Sequence changes in a nanobody against prophage integrase IntA

The target is prophage integrase IntA from Pseudidiomarina: MPRNTKPLSAREVSEAKPKDKEYNLSDGQGLHLRVKPSGKRVWIFNYFEPFTKRRRNLTLGTFPDLSLALAREKRQQNRELLAQDIDPISHRDEQFETKRAAANNTFKAGRV

The starting nanobody, numbered sequentially along its chain: EVQLVESGGGLVQAGGSLRLSCVASGIIIRTDDMAWYRQPPGNERDWVATIDGDIPHYADSVKGRFTVSRDNAKNTLYLQMNSLEPEDTATYYCWDDNYMIWGQGTLVTVSS

Predicted starting complex, target first:
Amino acid sequence: MPRNTKPLSAREVSEAKPKDKEYNLSDGQGLHLRVKPSGKRVWIFNYFEPFTKRRRNLTLGTFPDLSLALAREKRQQNRELLAQDIDPISHRDEQFETKRAAANNTFKAGRV
Amino acid sequence: EVQLVESGGGLVQAGGSLRLSCVASGIIIRTDDMAWYRQPPGNERDWVATIDGDIPHYADSVKGRFTVSRDNAKNTLYLQMNSLEPEDTATYYCWDDNYMIWGQGTLVTVSS
């Protein structure tokens, strides 16, 4: 029996109001809009790490800088990583370190 | 291995200060939502402070006295605690919301 997952509308995202505690609005397939008490709205991708099956939260970006459409696009990209047994957080961290090392001419063994 | 290790707890007189450290290994905390919680003796774990990117948030009971910060070069989260009161006595825990993991805790005892 299929689950009845109701996707978010652009209106629901733009009109989400802060409450005393943070809360989440689900778009399905692991994508949530997290609404913080400050009023900050953050896109979160919740998933199971491929091998350990521990839950992880990947922060995708902040609304409105990251739109609903772009958040869904990032969800799809990370679901494709999961289909290849690649952990999205580990992938992001590895990519960050590679770019940082290339940009900053790291002091590690590669300099001597 | 992925872990968070708190340190800096101890015995301090009321009015004193302590700085707690949470050193992360096996993960990069640069963009993670991270928090400090505390568990007073015989009580539930209570939220203390959160750092969201570079923006801190505090429980009302610690505002103006505690400062949460992050040093990305050291992969370390800090909690600077000033004007300590006996009711601040607790085991303090570091939490990473992206990896959904806890540290082991560090005990802070504030004597009158």

All structures and binding effects described here are computed predictions, not measurements.

The first candidate carries Asp97Asn in CDR3 and is predicted to bind more tightly than the starting design. The aspartate forms a salt bridge with the target's Arg34 and hydrogen bonds to its Asn57 through both side chain and backbone. Asparagine keeps only the backbone bond, so the contacts do not explain the gain. One possibility is that stripping water from a charged group here costs more than the salt bridge repays. This candidate becomes the parent, the design on which further mutations are made.

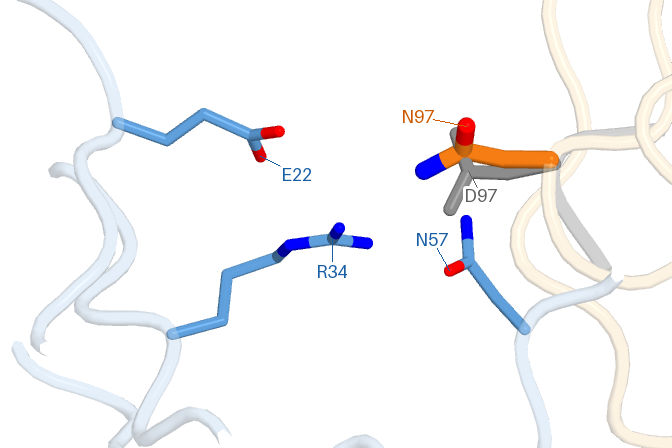
Asp97Asn near the target's Glu22, Arg34 and Asn57, with the old side chain in gray, the new one in orange and target residues in blue. Only one of the repeated predictions is pictured each time, with dashes for its possible hydrogen bonds; the text goes by what most predictions agree on, which may be fewer bonds.

With Asp52Glu/His57Leu in CDR2, predicted binding is reduced. Glutamate preserves the salt bridges to the target's Lys36 and Lys40 and adds some packing against Lys36, while leucine gives up the histidine's faint contact with target Ser38. The longer acid may pay a price for its flexibility, but either mutation could be responsible. The parent stays.

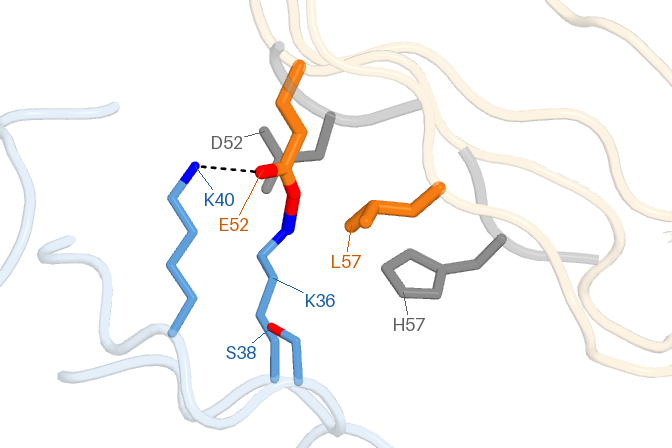
Asp52Glu/His57Leu with the target's Lys36, Ser38 and Lys40.

Asn97Tyr/Met100Ile, both in CDR3, is expected to enhance affinity. Tyrosine keeps the backbone bond to target Asn57 and lays its ring against Arg34, Ile44 and Asn57. Isoleucine rests on the target's Arg55 and Arg56, as methionine did, and also reaches Asn57. Elsewhere, binder Asp33 gains a salt bridge to Arg34, while binder Asp32 loses one to target Arg92 and Ile28 slips off target Glu97. Fuller coverage of the target's strands plausibly drives the gain, though the two mutations cannot be credited separately. Both carry forward.

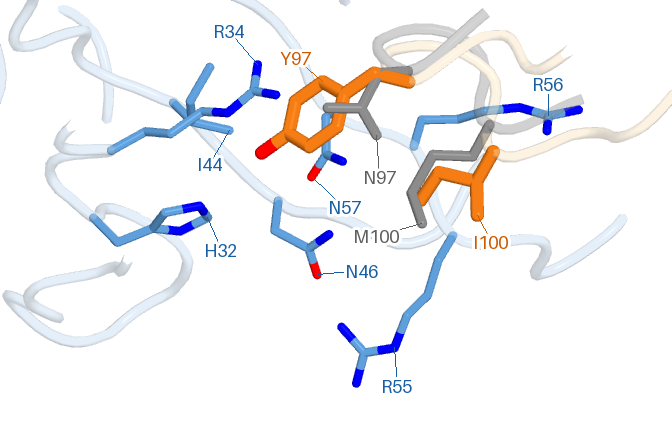
Asn97Tyr/Met100Ile among target residues including Arg34, Ile44, Arg55, Arg56 and Asn57.

For Arg30Ser/Tyr97Leu, the modelled interaction gets much weaker. In the parent, Arg30 in CDR1 lies against the target's Phe96, and Tyr97 covers Arg34, Ile44 and Asn57. The candidate cannot be placed reliably on the target, so its contacts are unknown. Shrinking side chains at two separate patches may simply remove too much surface, and the pair is dropped.

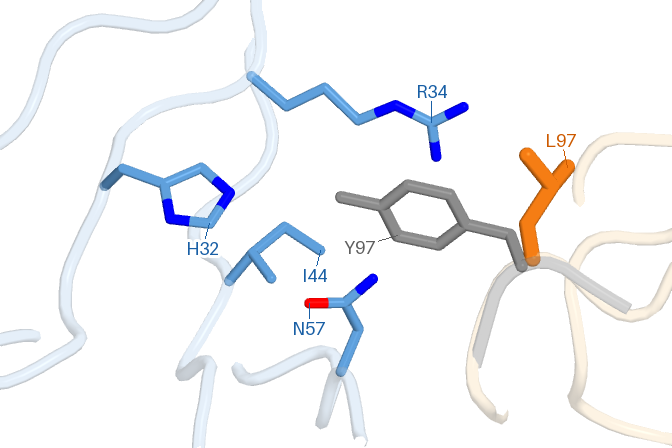
Tyr97Leu overlaid on the parent's pose, beside the target's His32, Arg34, Ile44 and Asn57.

Next comes Thr31Ala/Asp33Glu in CDR1, and predicted binding is improved. Alanine only grazes the target's Arg92, as threonine did, and glutamate makes the same salt bridges to Arg34 and Lys36 as aspartate. The extra methylene might let the acid sit more comfortably between those two positive charges, but the contacts show no clear cause. This candidate is the new parent.

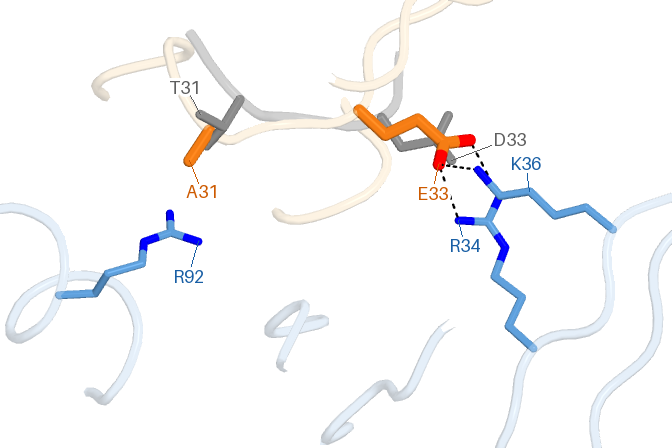
Thr31Ala/Asp33Glu with the target's Arg34, Lys36 and Arg92.

Arg30Lys/Ile100Phe is predicted to bind far more weakly. Lysine still meets target Phe96, and phenylalanine still lies on Arg55, Arg56 and Asn57. CDR1 even picks up contacts with the target's helix at Asp93 and Phe96. However, binder Tyr97 loses its packing against Arg34 and Asn57, along with its backbone hydrogen bond. The bulky ring at 100 may be levering CDR3 off the strands. Neither mutation is kept.

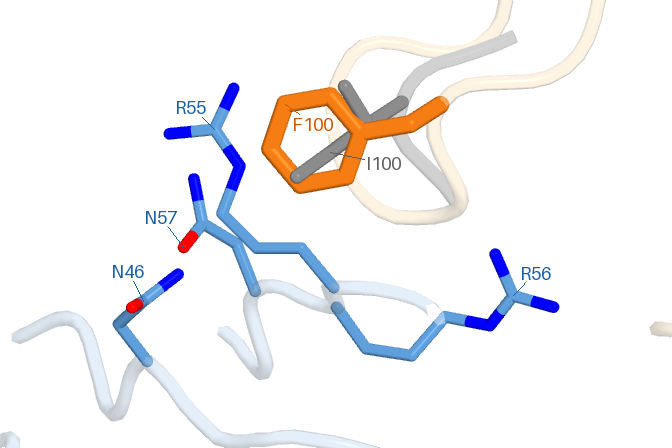
Ile100Phe beside the target's Asn46, Arg55, Arg56 and Asn57.

With Arg30Ile alone, predicted binding is essentially unchanged. Isoleucine sits against the target's Phe96 just as arginine does. This suggests that the contact needs no positive charge and that a hydrocarbon surface serves about as well. With nothing gained, the parent keeps Arg30.

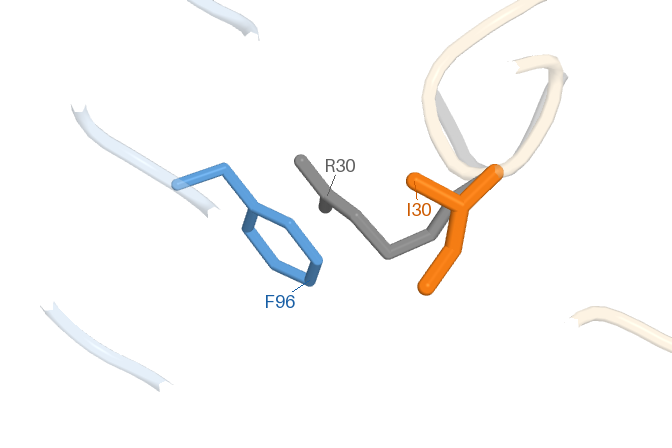
Arg30Ile next to the target's Phe96.

Ile29Leu/Ile55Thr, spanning CDR1 and CDR2, is expected to reduce affinity. Neither position makes lasting contact with the target before or after, although binder Glu33 now sits near the like-charged target Glu22. The effect is probably indirect, perhaps through loop shape, and the candidate is set aside.

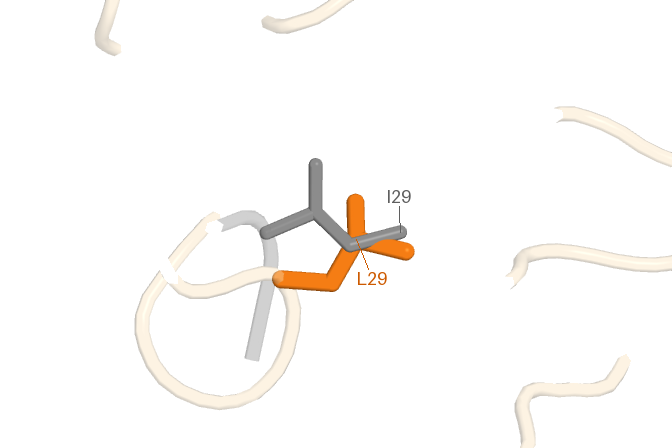
Ile29Leu, with no target residue close enough to be drawn.

The single mutation Asp32Leu in CDR1 makes predicted binding much weaker. In the current parent, the aspartate forms a salt bridge with Arg92 on the target's helix. Leucine is similar in size but can neither pair with a charge nor accept a hydrogen bond, and it finds no stable partner on the target. As the only change, it gives good evidence that this polar contact matters. Asp32 stays.

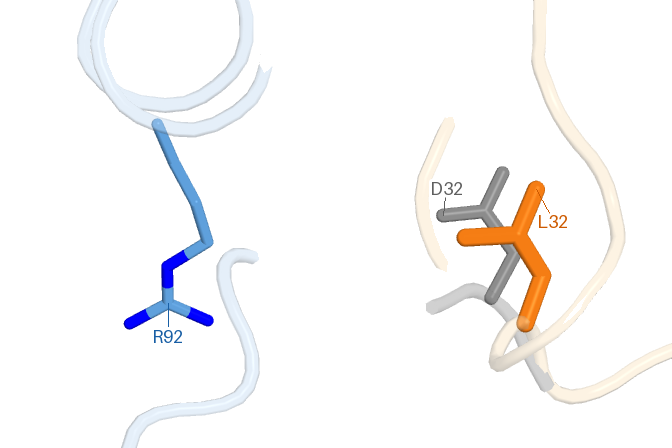
Asp32Leu and the target's Arg92.

The modelled interaction gets weaker with Asp32Asn/Tyr97Glu. Asparagine turns the salt bridge with target Arg92 into a hydrogen bond. Glutamate at 97 bridges to Arg34 and hydrogen bonds to Asn57, but it forfeits the ring's packing and brings its charge near target Glu22. Binder Glu33 also loses its own bridge to Arg34, suggesting that the two acids compete for one partner. Both mutations could contribute, and neither is retained.

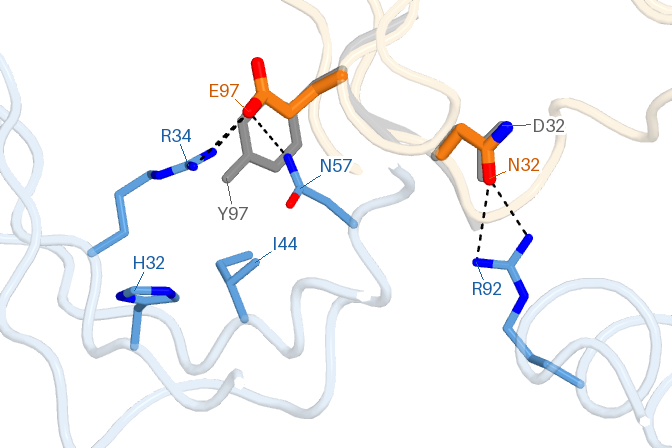
Asp32Asn/Tyr97Glu with the target's His32, Arg34, Ile44, Asn57 and Arg92.

Ile55Thr/Pro56Thr in CDR2 leaves predicted binding about the same. Old and new side chains alike stay clear of the target, which fits the neutral result. Since Ile55Thr is tolerated here, Ile29Leu becomes the likelier cause of the earlier loss, though it is never tested alone. The parent is unchanged.

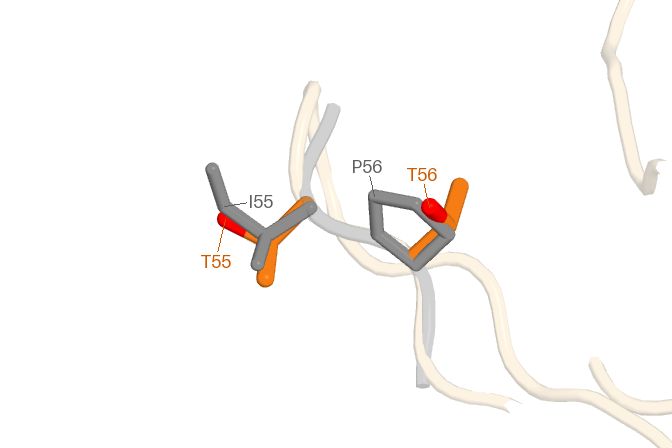
Ile55Thr/Pro56Thr, with no target residue near enough to appear.

Arg30Met/Asn98Thr is expected to reduce affinity sharply. Methionine only brushes target Phe96. In CDR3, Asn98 pairs backbone to backbone with target Asn57, while its side chain bonds to that residue's backbone and to Thr59. Threonine keeps the backbone pairing and touches target Ile89, but loses both side-chain bonds, probably because it lacks the amide's reach. Binder Glu33 also lets go of Arg34. The lost hydrogen bonds are a plausible cause, though methionine may share the blame, and the pair is discarded.

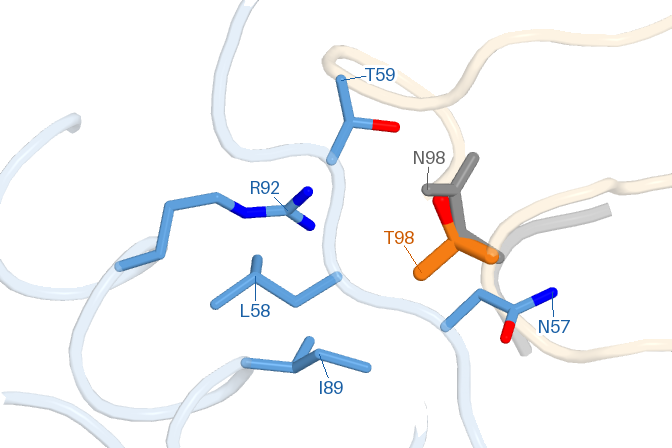
Asn98Thr among the target's Asn57, Leu58, Thr59, Ile89 and Arg92.

For Arg30Gly/Ile100Pro, predicted binding is far weaker, and modelling yields no trustworthy complex. Glycine removes the side chain that meets target Phe96. Proline replaces the isoleucine lying along Arg55, Arg56 and Asn57, and its ring restricts the backbone close to where CDR3 pairs with the target. Either could be disruptive, and the parent stands.

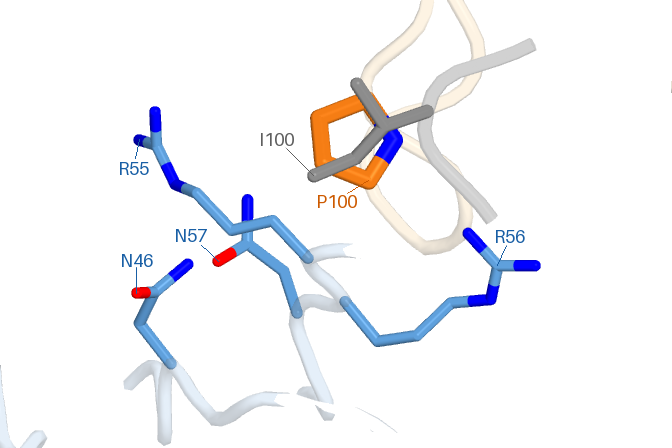
Ile100Pro with the target's Asn46, Arg55, Arg56 and Asn57.

Ala31Gln/Ile100Tyr is predicted to bind much more weakly. Glutamine turns a glancing contact with target Arg92 into packing and a hydrogen bond, and tyrosine adds a bond to Asn46 while keeping isoleucine's partners. Yet binder Tyr97 comes away from Arg34 and Asn57, and Glu33 loses Arg34. As with phenylalanine, an aromatic ring at 100 coincides with a loosened Tyr97, which suggests that the new contacts come at the expense of better ones. The candidate is not kept.

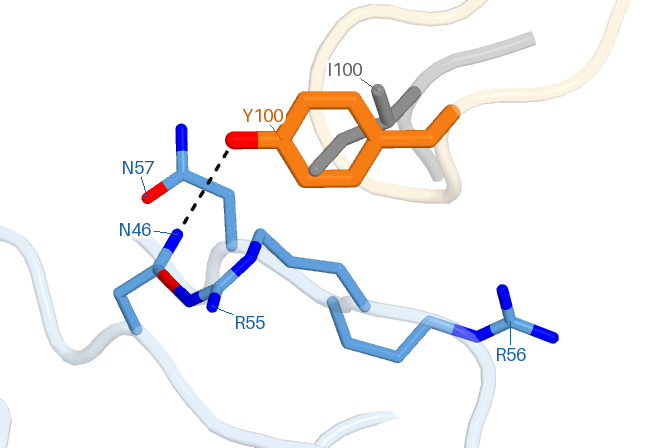
Ile100Tyr near the target's Asn46, Arg55, Arg56 and Asn57.

With Ile28Leu/Arg30Tyr in CDR1, predicted binding shows little change. Leucine takes over isoleucine's place against the target's Asp93 and Glu97, and tyrosine meets Phe96 in place of arginine. This stretch of helix seems to accept several shapes, provided they cover it. The parent remains.

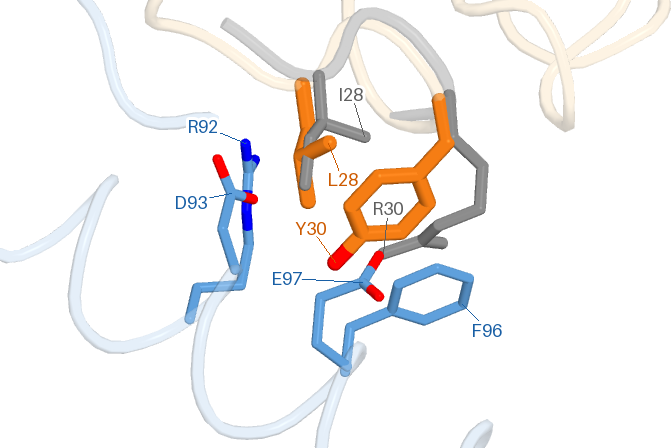
Ile28Leu/Arg30Tyr with the target's Arg92, Asp93, Phe96 and Glu97.

Pro56Thr/Tyr97Asp makes the modelled interaction much weaker. Binder position 56 stays out of contact. Aspartate at 97 restores the starting salt bridge to target Arg34 and keeps the backbone bond to Asn57, but the ring's packing is gone, and binder Glu33 sits near target Glu22. Pro56Thr was tolerated in another pairing, so losing the tyrosine is the likelier cause. Neither mutation carries forward.

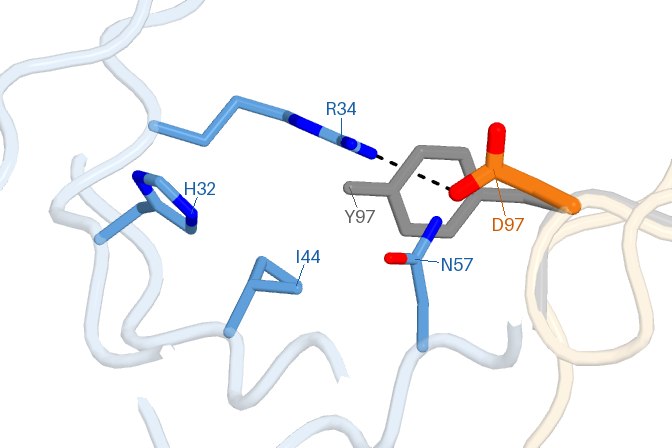
Tyr97Asp beside the target's His32, Arg34, Ile44 and Asn57.

The best design overall is therefore the standing parent, which differs from the start by Thr31Ala/Asp33Glu/Asp97Tyr/Met100Ile. It is predicted to bind far more tightly than the starting nanobody, and its interface is modelled with confidence.

Its sequence is: EVQLVESGGGLVQAGGSLRLSCVASGIIIRADEMAWYRQPPGNERDWVATIDGDIPHYADSVKGRFTVSRDNAKNTLYLQMNSLEPEDTATYYCWDYNYIIWGQGTLVTVSS

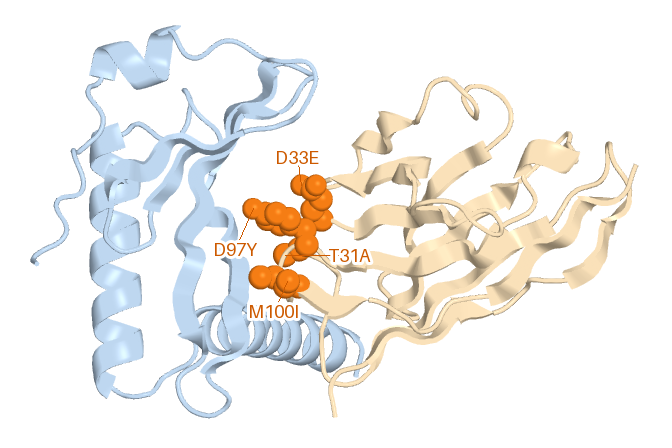
The whole final complex, with the target in pale blue, the binder in pale orange and the side chains that differ from the start as orange spheres.

Against this target, the predictions favor a CDR3 that lies closely along the strand holding Arg55, Arg56 and Asn57. Binder position 97 does best as a tyrosine covering the target's Arg34, Ile44 and Asn57. Position 98 appears to need asparagine's hydrogen bonds to Asn57 and Thr59, and position 100 suits an aliphatic side chain such as isoleucine. Binder Tyr99, never varied, contacts the target's Arg56, Ile89 and Asp93.

Around this core, the predictions favor acids facing the target's basic residues: Asp32 for Arg92, Glu33 for Arg34 and Lys36, and Asp52 for Lys36 and Lys40. A small residue suffices at binder position 31. Positions 28 and 30 cover the target's helix with some latitude, accepting isoleucine or leucine at 28 and arginine, isoleucine or tyrosine at 30.

The clearest things to avoid are a hydrophobic replacement for Asp32 and an acid at 97, despite the arginine next to it. On the evidence of paired mutations, aromatic rings or proline at 100, threonine at 98, leucine at 97 and very small residues at 30 also look risky. A new hydrogen bond or salt bridge seems a poor trade whenever it costs the fit of CDR3 against the target's strands.